The starting design is a 63-residue helical minibinder against ribosome maturation factor RimP from Bacteroidota.

Target sequence: MNLEQKAANIRQMAEELISKDADAFLVDIKLKPGNNIQVFVDGDAGMPISRCIAYNRALYKQIEEAAMFNEGDFSLEVSSPGLEEPLKLTRQYLKNIGRPVEVLLKDGRKVNGKLLAAGETEVTVEETRGKGKKQEVLQHTLAYADIKSTKIQIVFN

Starting binder: QTDEERFVEEVEEAVEEVIETGDLFLARSLLRYLGYRQYLSPGTRKQLDEIFARLRAELEKQQ

Computed backbone of the complex, before any changes:
């Protein structure tokens, strides 16, 4: 089984496993050098580390049982997307409405603001510029087709 | 309970489970959560460091 076939099989296994939970969804899979497999999973109300661990154990066992690799010759990480990972799916935009984002447009412009809405073809971002009396609030309607990447800006609390 | 306190609590529980079971592959995947360190308050950051110091020590014993 070549690398491309292994990646497709692993994706199918992950999709079947995750689909058993209606509120969870597969975000992405990356196969890195040295047979390092990264699976990104998310949930509509969040994705606790404990659920990622459960998926990790179940998927690891399935990959082992399929004998895709020599014993111990792969690693598997299942997690929610990291802070630096761009949003890829409309479902991810929807769950993050109200969160601060940085949108990088294909023309190079950056829009920083609060994600207000996400539709099938576009998103709305509220940008606040300035402070105090000079403060301005601007709404941007940005087509997905014009977006290069959108990243959540992390603020704990 | 704050979001960062909940996050660190979840990491601790996961690390403790991994240490108890000895799942080497799962232990290495948990190390990614150190990437959140830079976003934590000083007190919470110290807690995270202590959790991963224990995990790292256990990983070294199993090599």
């Amino acid at each position: 089984m070549n690398l491309e076939q292994k990646a497709a099989n692993i994706r199918q296994m992950a999709e079947e496993l995750i689909s058993k939970d209606a509120d969870a969804f597969l975000v992405d899979i990356k196969l890195k050098p040295g047979n390092n497999i990264q699976v990104f999973v998310d949930g509509d109300a969040g994705m606790p580390i404990s659920r990622c661990i459960a998926y990790n154990r179940a998927l690891y066992k399935q990959i082992e049982e399929a004998a895709m690799f020599n014993e111990g010759d792969f690693s598997l990480e299942v997690s929610s997307p990291g802070l630096e990972e761009p949003l890829k799916l409309t479902r991810q935009y929807l769950k993050n409405i109200g969160r601060p984002v940085e949108v990088l447009l294909k023309d190079g412009r950056k829009v920083n603001g609060k994600l207000l809405a996400a539709g099938e073809t576009e998103v709305t971002v509220e940008e606040t510029r300035g402070k105090g009396k000079k403060q301005e609030v601007l709404q941007h309607t940005l087509a997905y087709a014009d977006i290069k990447s959108t990243k959540i800006q992390i603020v704990f609390n | 309970q704050t979001d960062e306190e909940r996050f660190v609590e979840e990491v601790e529980e996961a690390v403790e489970e991994v240490i108890e079971t000895g799942d080497l592959f799962l232990a290495r995947s948990l190390l990614r959560y150190l990437g959140y360190r830079q976003y934590l308050s000083p007190g919470t950051r110290k807690q995270l460091d202590e959790i991963f110091a224990r995990l790292r020590a256990e990983l070294e014993k199993q090599q």

Every structure and outcome here comes from computation, not measurement.

The binder's second helix supplies much of the interface. Its Phe25 and Leu26 lie against a target helix bearing Ile53, Asn56, Arg57 and Tyr60, while its Tyr36 and Tyr39 meet a hydrophobic patch formed by target Leu83, Ile154 and Phe156. Binder Glu10, Val11 and Tyr33 gather around target Ile49, and binder Glu17 and Asp23 form salt bridges with target Arg57.

Trial 1. What does Leu26Ile do in the binder's second helix?

Result: The modelled interface improves, and the change is kept. Leucine touches target Ile53, Asn56 and Arg57, whereas isoleucine retains Ile53 and Asn56. Its branching near the backbone may fit better, though the contacts alone do not explain the gain.

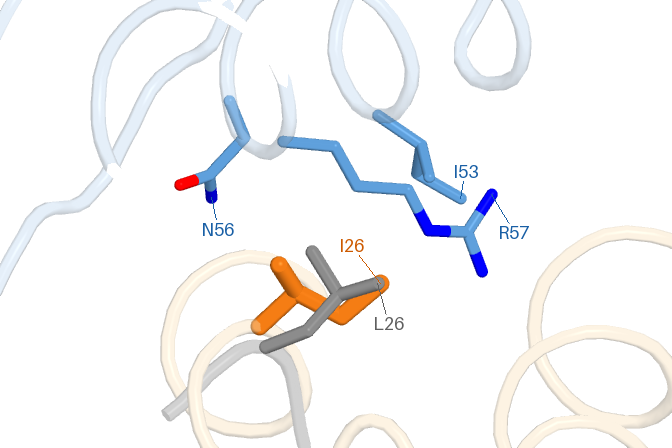
Leu26Ile beside target Ile53, Asn56 and Arg57, with the old side chain gray, the new one orange and target residues blue. The close-ups each come from a single predicted structure, whose polar contacts are dashed; the text follows the consensus of the predictions, so the two can differ.

Trial 2. How does Ser29Met/Arg32Glu fare in the same helix?

Result: Predicted binding is far weaker, with no reliable placement of the binder. In the running best, binder Ser29 hydrogen-bonds to target Asn56 and the Val78 backbone, and binder Arg32 to target Ser79. Added bulk and a reversed charge could disrupt this polar region, but their effects cannot be separated.

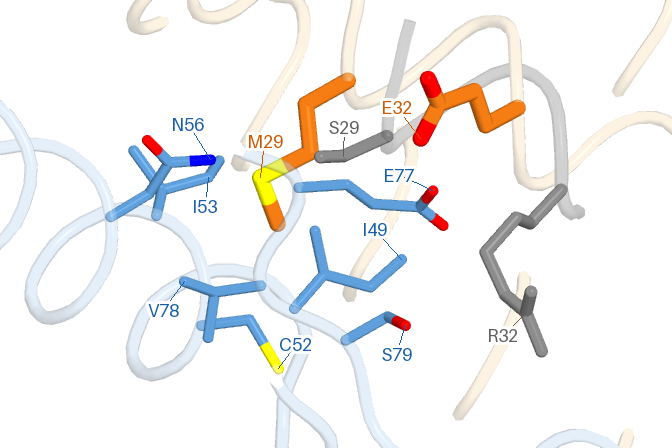
Ser29Met/Arg32Glu with target residues including Asn56, Glu77, Val78 and Ser79.

Trial 3. What follows when Ile26Glu puts a charge in the second helix?

Result: The modelled interface deteriorates sharply, and the binding position becomes uncertain. Binder Ile26 rests against target Ile53 and Asn56. A carboxylate there would probably lose water without enough compensation, even with target Arg57 nearby.

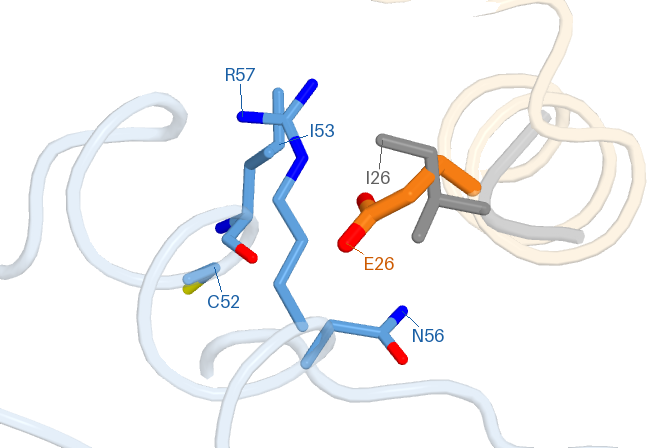
Ile26Glu laid onto the earlier design's pose, with target Cys52, Ile53, Asn56 and Arg57.

Trial 4. Farther along that helix, what is the effect of Tyr36Arg?

Result: The change is expected to hurt greatly in this design. Binder Tyr36 lies against target Leu83 and Phe156, and with arginine no dependable complex emerges. Losing the ring's hydrophobic contacts may be more than this particular sequence can absorb.

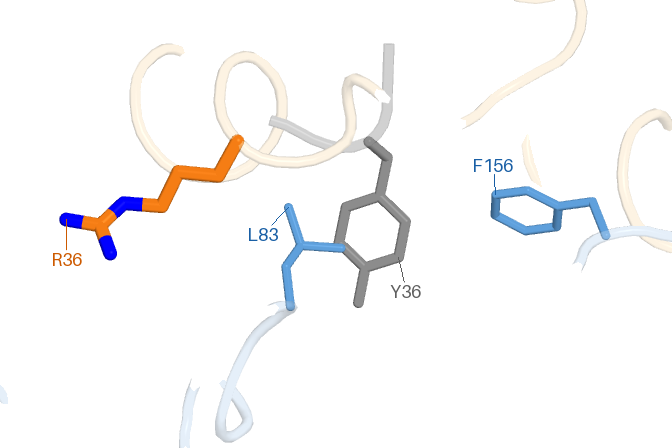
Tyr36Arg superimposed on the earlier design's pose, beside target Leu83 and Phe156.

Trial 5. What about Glu4Ser/Val18Gln in the binder's first helix?

Result: The pair is predicted to be very harmful, leaving no trustworthy pose. Binder Glu4 normally leans on target Phe156, and binder Val18 grazes target Ile53. Either shortening the former or making the latter larger and polar could be responsible.

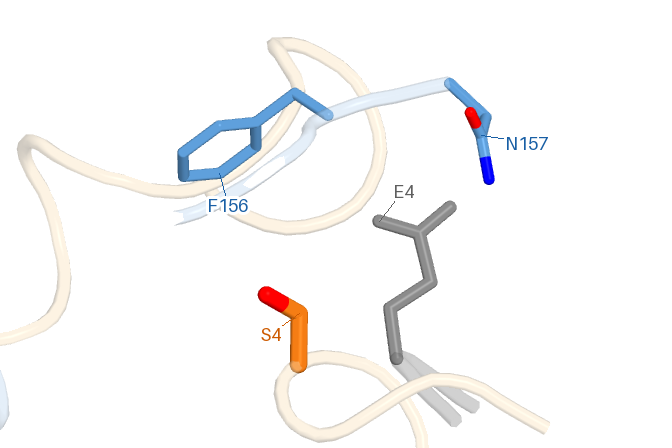
Glu4Ser near target Phe156 and Asn157.

Trial 6. How does the binder respond to Asp23Glu/Gly35Asp, in a loop and the second helix respectively?

Result: Predicted binding is stronger, and both changes join Leu26Ile in the running best. Binder Glu23 keeps the salt bridge to target Arg57 and, being longer, also lies against that residue. Binder Asp35 brushes target Leu83, where glycine made no lasting contact. Elsewhere, binder Ile26 reaches target Arg57, while binder Ala14 eases away from target Ile49. Closer packing around the arginine is a plausible cause, but neither change is tested alone.

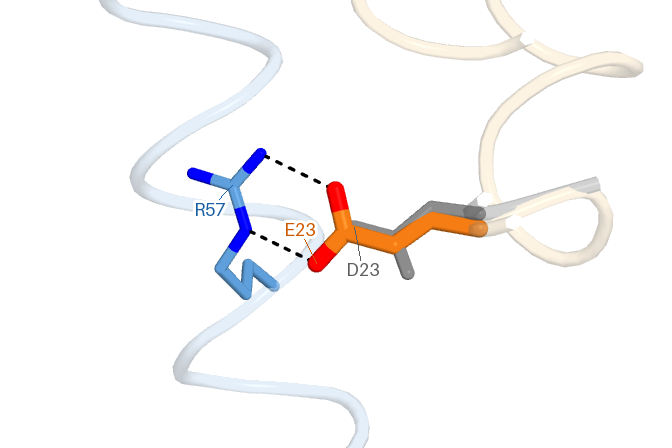
Asp23Glu next to target Arg57.

Trial 7. What does Tyr36Arg do in this new background?

Result: It is predicted to be harmless but brings no gain, so tyrosine stays. Binder Arg36 trades target Leu83 and Phe156 for contact with target Gly82 and hydrogen bonds to target Ser80 and the Pro81 backbone. Binder Glu4, Phe7 and Tyr39 also lose target Phe156, binder Tyr33 gains target Ser79, and binder Asp35 approaches the like-charged target Glu84. The new bonds may offset the losses. Compared with trial 4, this shows how an outcome can depend on the surrounding sequence.

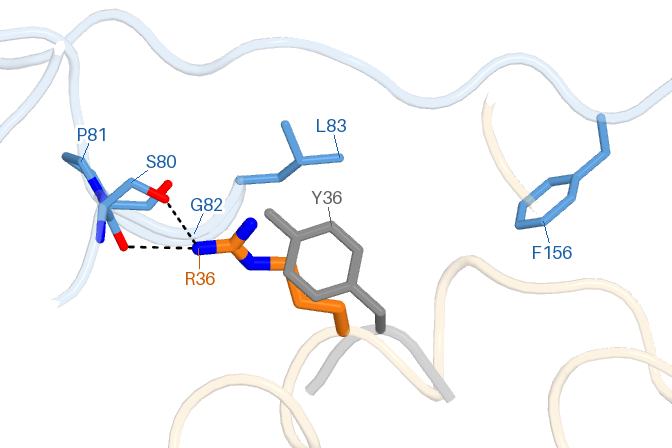
Tyr36Arg with target Ser80, Pro81, Gly82, Leu83 and Phe156.

Trial 8. What comes of Tyr36Arg/Glu60Asp, which also alters the binder's third helix?

Result: Predicted binding is about the same, and neither change is kept. Binder Arg36 hydrogen-bonds to the backbone of target Ser80, and the same contacts with target Leu83 and Phe156 disappear. Binder position 60 has no stable target partner with either side chain.

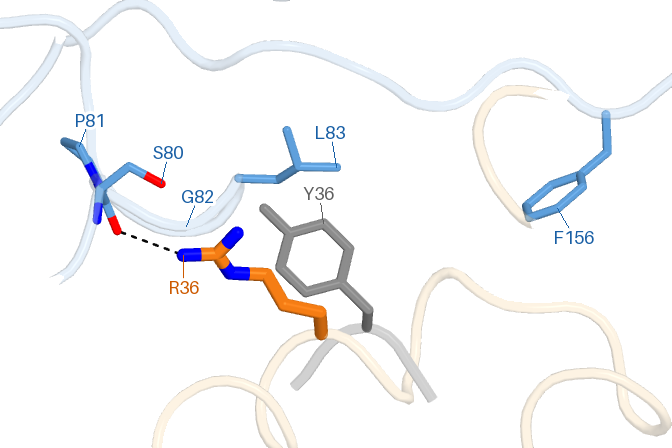
Tyr36Arg from the paired changes, with target Ser80, Pro81, Gly82, Leu83 and Phe156.

Trial 9. How does Glu23Leu/Tyr39Asn, in the loop and second helix, compare with the running best?

Result: It is expected to reduce affinity greatly, and the binder cannot be placed with confidence. Leucine cannot form binder Glu23's salt bridge to target Arg57. Small, polar asparagine replaces binder Tyr39, which touches target Leu83, Ile154 and Phe156 and hydrogen-bonds to target Glu84. Either loss could matter.

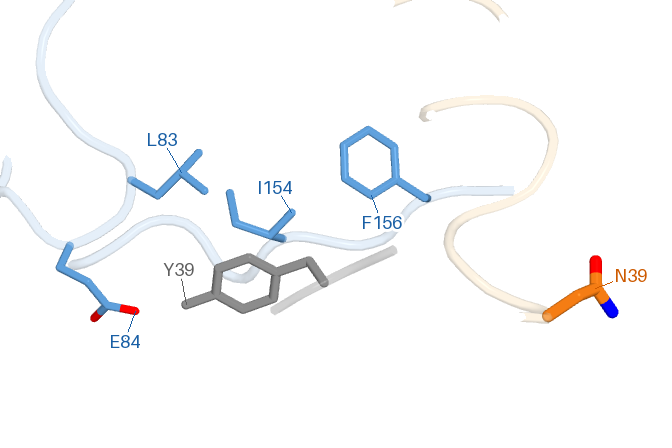
Tyr39Asn laid onto the earlier design's pose, with target Leu83, Glu84, Ile154 and Phe156.

Trial 10. What happens with Glu23Lys alone in that loop?

Result: Predicted binding is much weaker. Binder Glu23 pairs closely with target Arg57, whereas lysine only skims it. Replacing attraction with repulsion between positive charges is the likely reason.

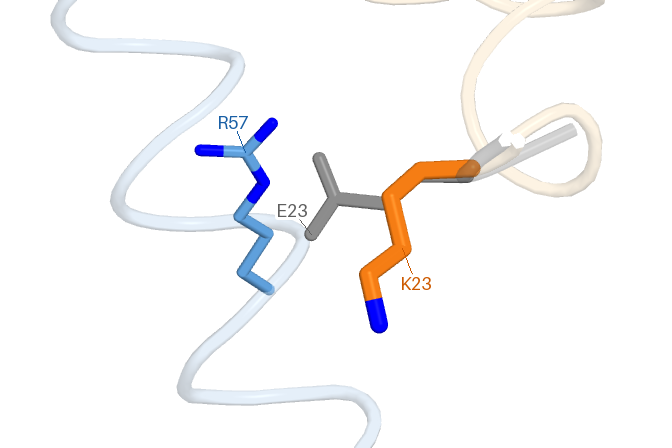
Glu23Lys beside target Arg57.

Trial 11. What does Glu60Asp do by itself?

Result: The modelled interface is essentially unchanged, and the running best stands. Neither acid at this third-helix position engages the target steadily, so its length probably matters little.

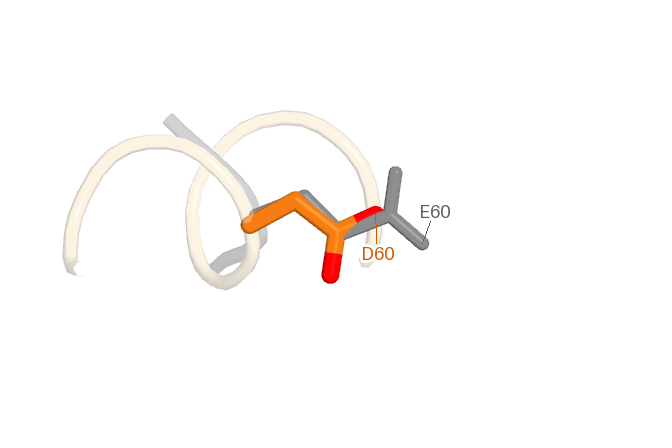
Glu60Asp, with no target residue close enough to draw.

Trial 12. What is the effect of Glu9Arg/Gln38Lys, in the binder's first and second helices?

Result: The pair is predicted to be neutral and is not carried forward. Binder position 9 has no consistent target contact before or after. Binder Lys38 gains a salt bridge to target Glu84 that glutamine lacked. Such a bridge may add little when water competes for the charges.

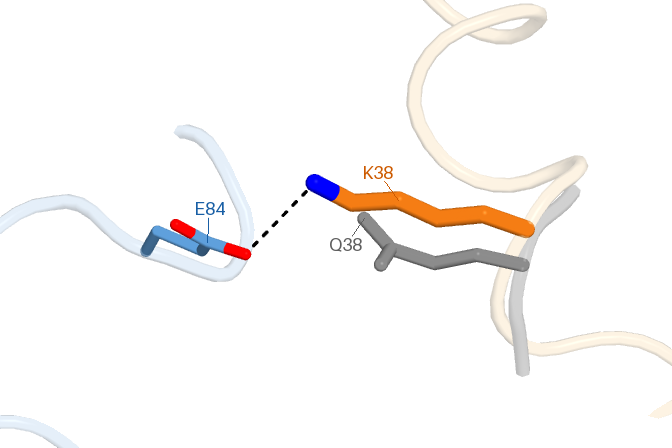
Gln38Lys near target Glu84.

Trial 13. How does Tyr36Thr fare in the second helix?

Result: The modelled interface deteriorates greatly. Binder Thr36 loses target Leu83 and Phe156 and finds no lasting replacement. Binder Glu4, Phe7 and Tyr39 also leave target Phe156, although binder Ala14 regains target Ile49. Arginine gives up the same contacts in this background but forms hydrogen bonds, which threonine seems too short to make.

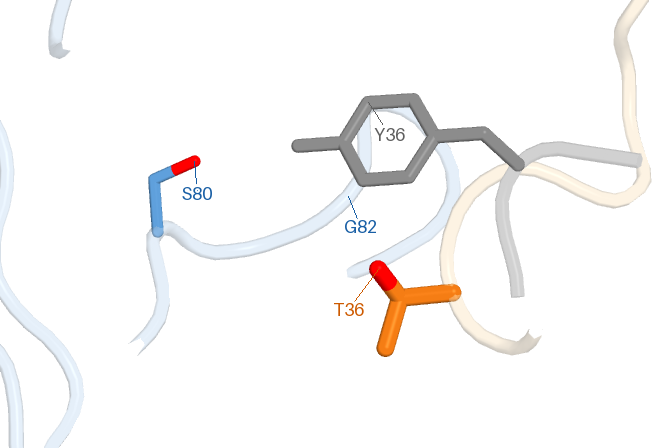
Tyr36Thr with target Ser80 and Gly82, the old binder laid onto the new pose.

Trial 14. At the end of that helix, what does Tyr39Ile do?

Result: It is expected to enhance affinity, and it enters the running best. Binder Ile39 holds on to target Ile154 and Phe156 while giving up target Leu83 and the hydrogen bond to target Glu84. A compact hydrophobic side chain may fit this patch better despite having fewer partners.

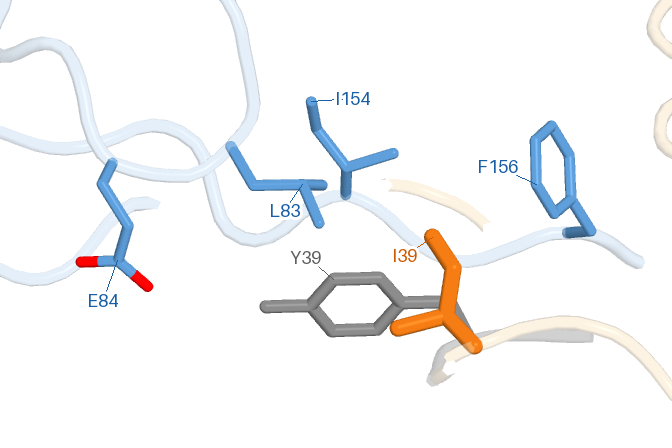
Tyr39Ile among target Leu83, Glu84, Ile154 and Phe156.

Trial 15. What follows from Ala14Thr in the first helix?

Result: The change is expected to hurt substantially. Binder Ala14 lightly touches target Ile49 and Ile53, and threonine meets both more fully. Binder Arg32 gains target Glu77, but binder Phe7 and Tyr36 lose target Phe156, and Tyr36 also loses target Leu83. The added bulk may shift the binder away from that patch.

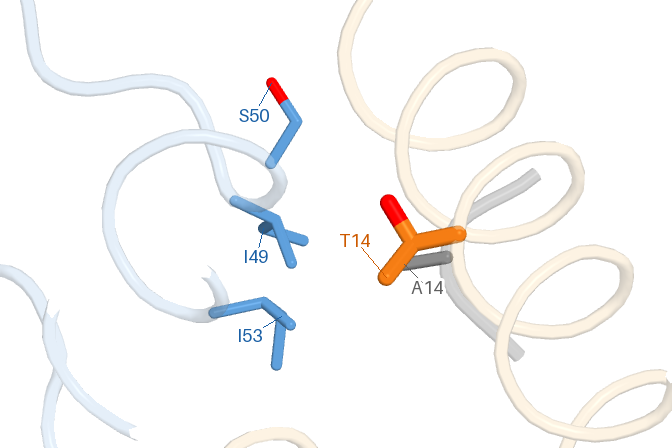
Ala14Thr beside target Ile49, Ser50 and Ile53.

Trial 16. What happens when Ile26Phe introduces a ring in the second helix?

Result: Predicted binding is far weaker. Binder Phe26 still meets target Ile53, Asn56 and Arg57, and binder Arg32 gains a hydrogen bond to target Ser79. However, binder Phe25 loses target Arg57 and binder Leu30 loses target Ile53, suggesting that the ring crowds out its neighbours.

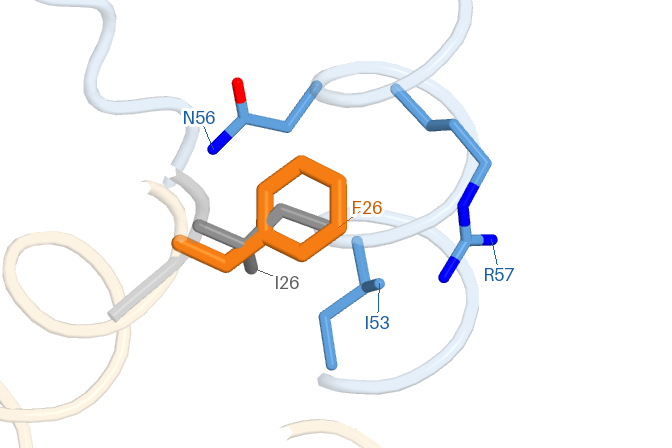
Ile26Phe with target Ile53, Asn56 and Arg57.

The best design overall is that of trial 14, carrying Asp23Glu/Leu26Ile/Gly35Asp/Tyr39Ile. Its interface is modelled with confidence, and its predicted binding is far stronger than that of the starting design.

Final binder: QTDEERFVEEVEEAVEEVIETGELFIARSLLRYLDYRQILSPGTRKQLDEIFARLRAELEKQQ

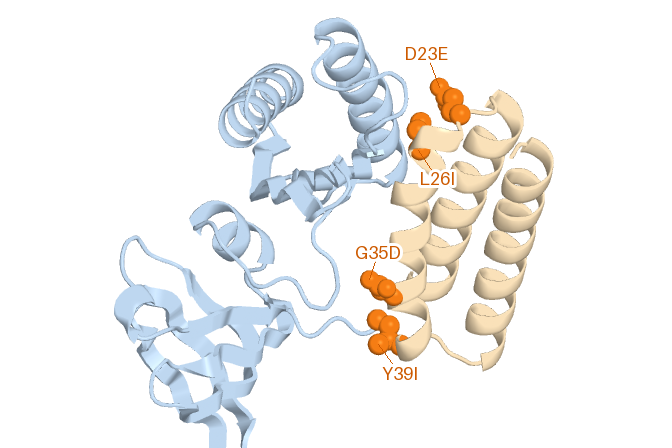
The final complex, with the target pale blue, the binder pale orange and side chains that differ from the start as orange spheres.

Along the target helix bearing Ile53 and Arg57, the predictions favor a medium-sized aliphatic residue at binder position 26, with isoleucine the best tried. They also favor an acid at binder position 23 and a small alanine at 14. Glutamate or phenylalanine at 26, lysine at 23 and threonine at 14 are best avoided. Binder Ser29 and Arg32 appear worth keeping opposite the target's strands, although they are only tested together.

At target Leu83, Ile154 and Phe156, the predictions favor hydrophobic cover from binder Tyr36 and Ile39, supported by binder Glu4, Phe7 and Leu40. At binder position 36, threonine is strongly disfavored, and arginine is tolerated only once Asp23Glu/Gly35Asp is present. Overall, the predictions reward covering both hydrophobic regions at once while pairing target Arg57 with negative charge, and they disfavor added bulk that displaces other contacts.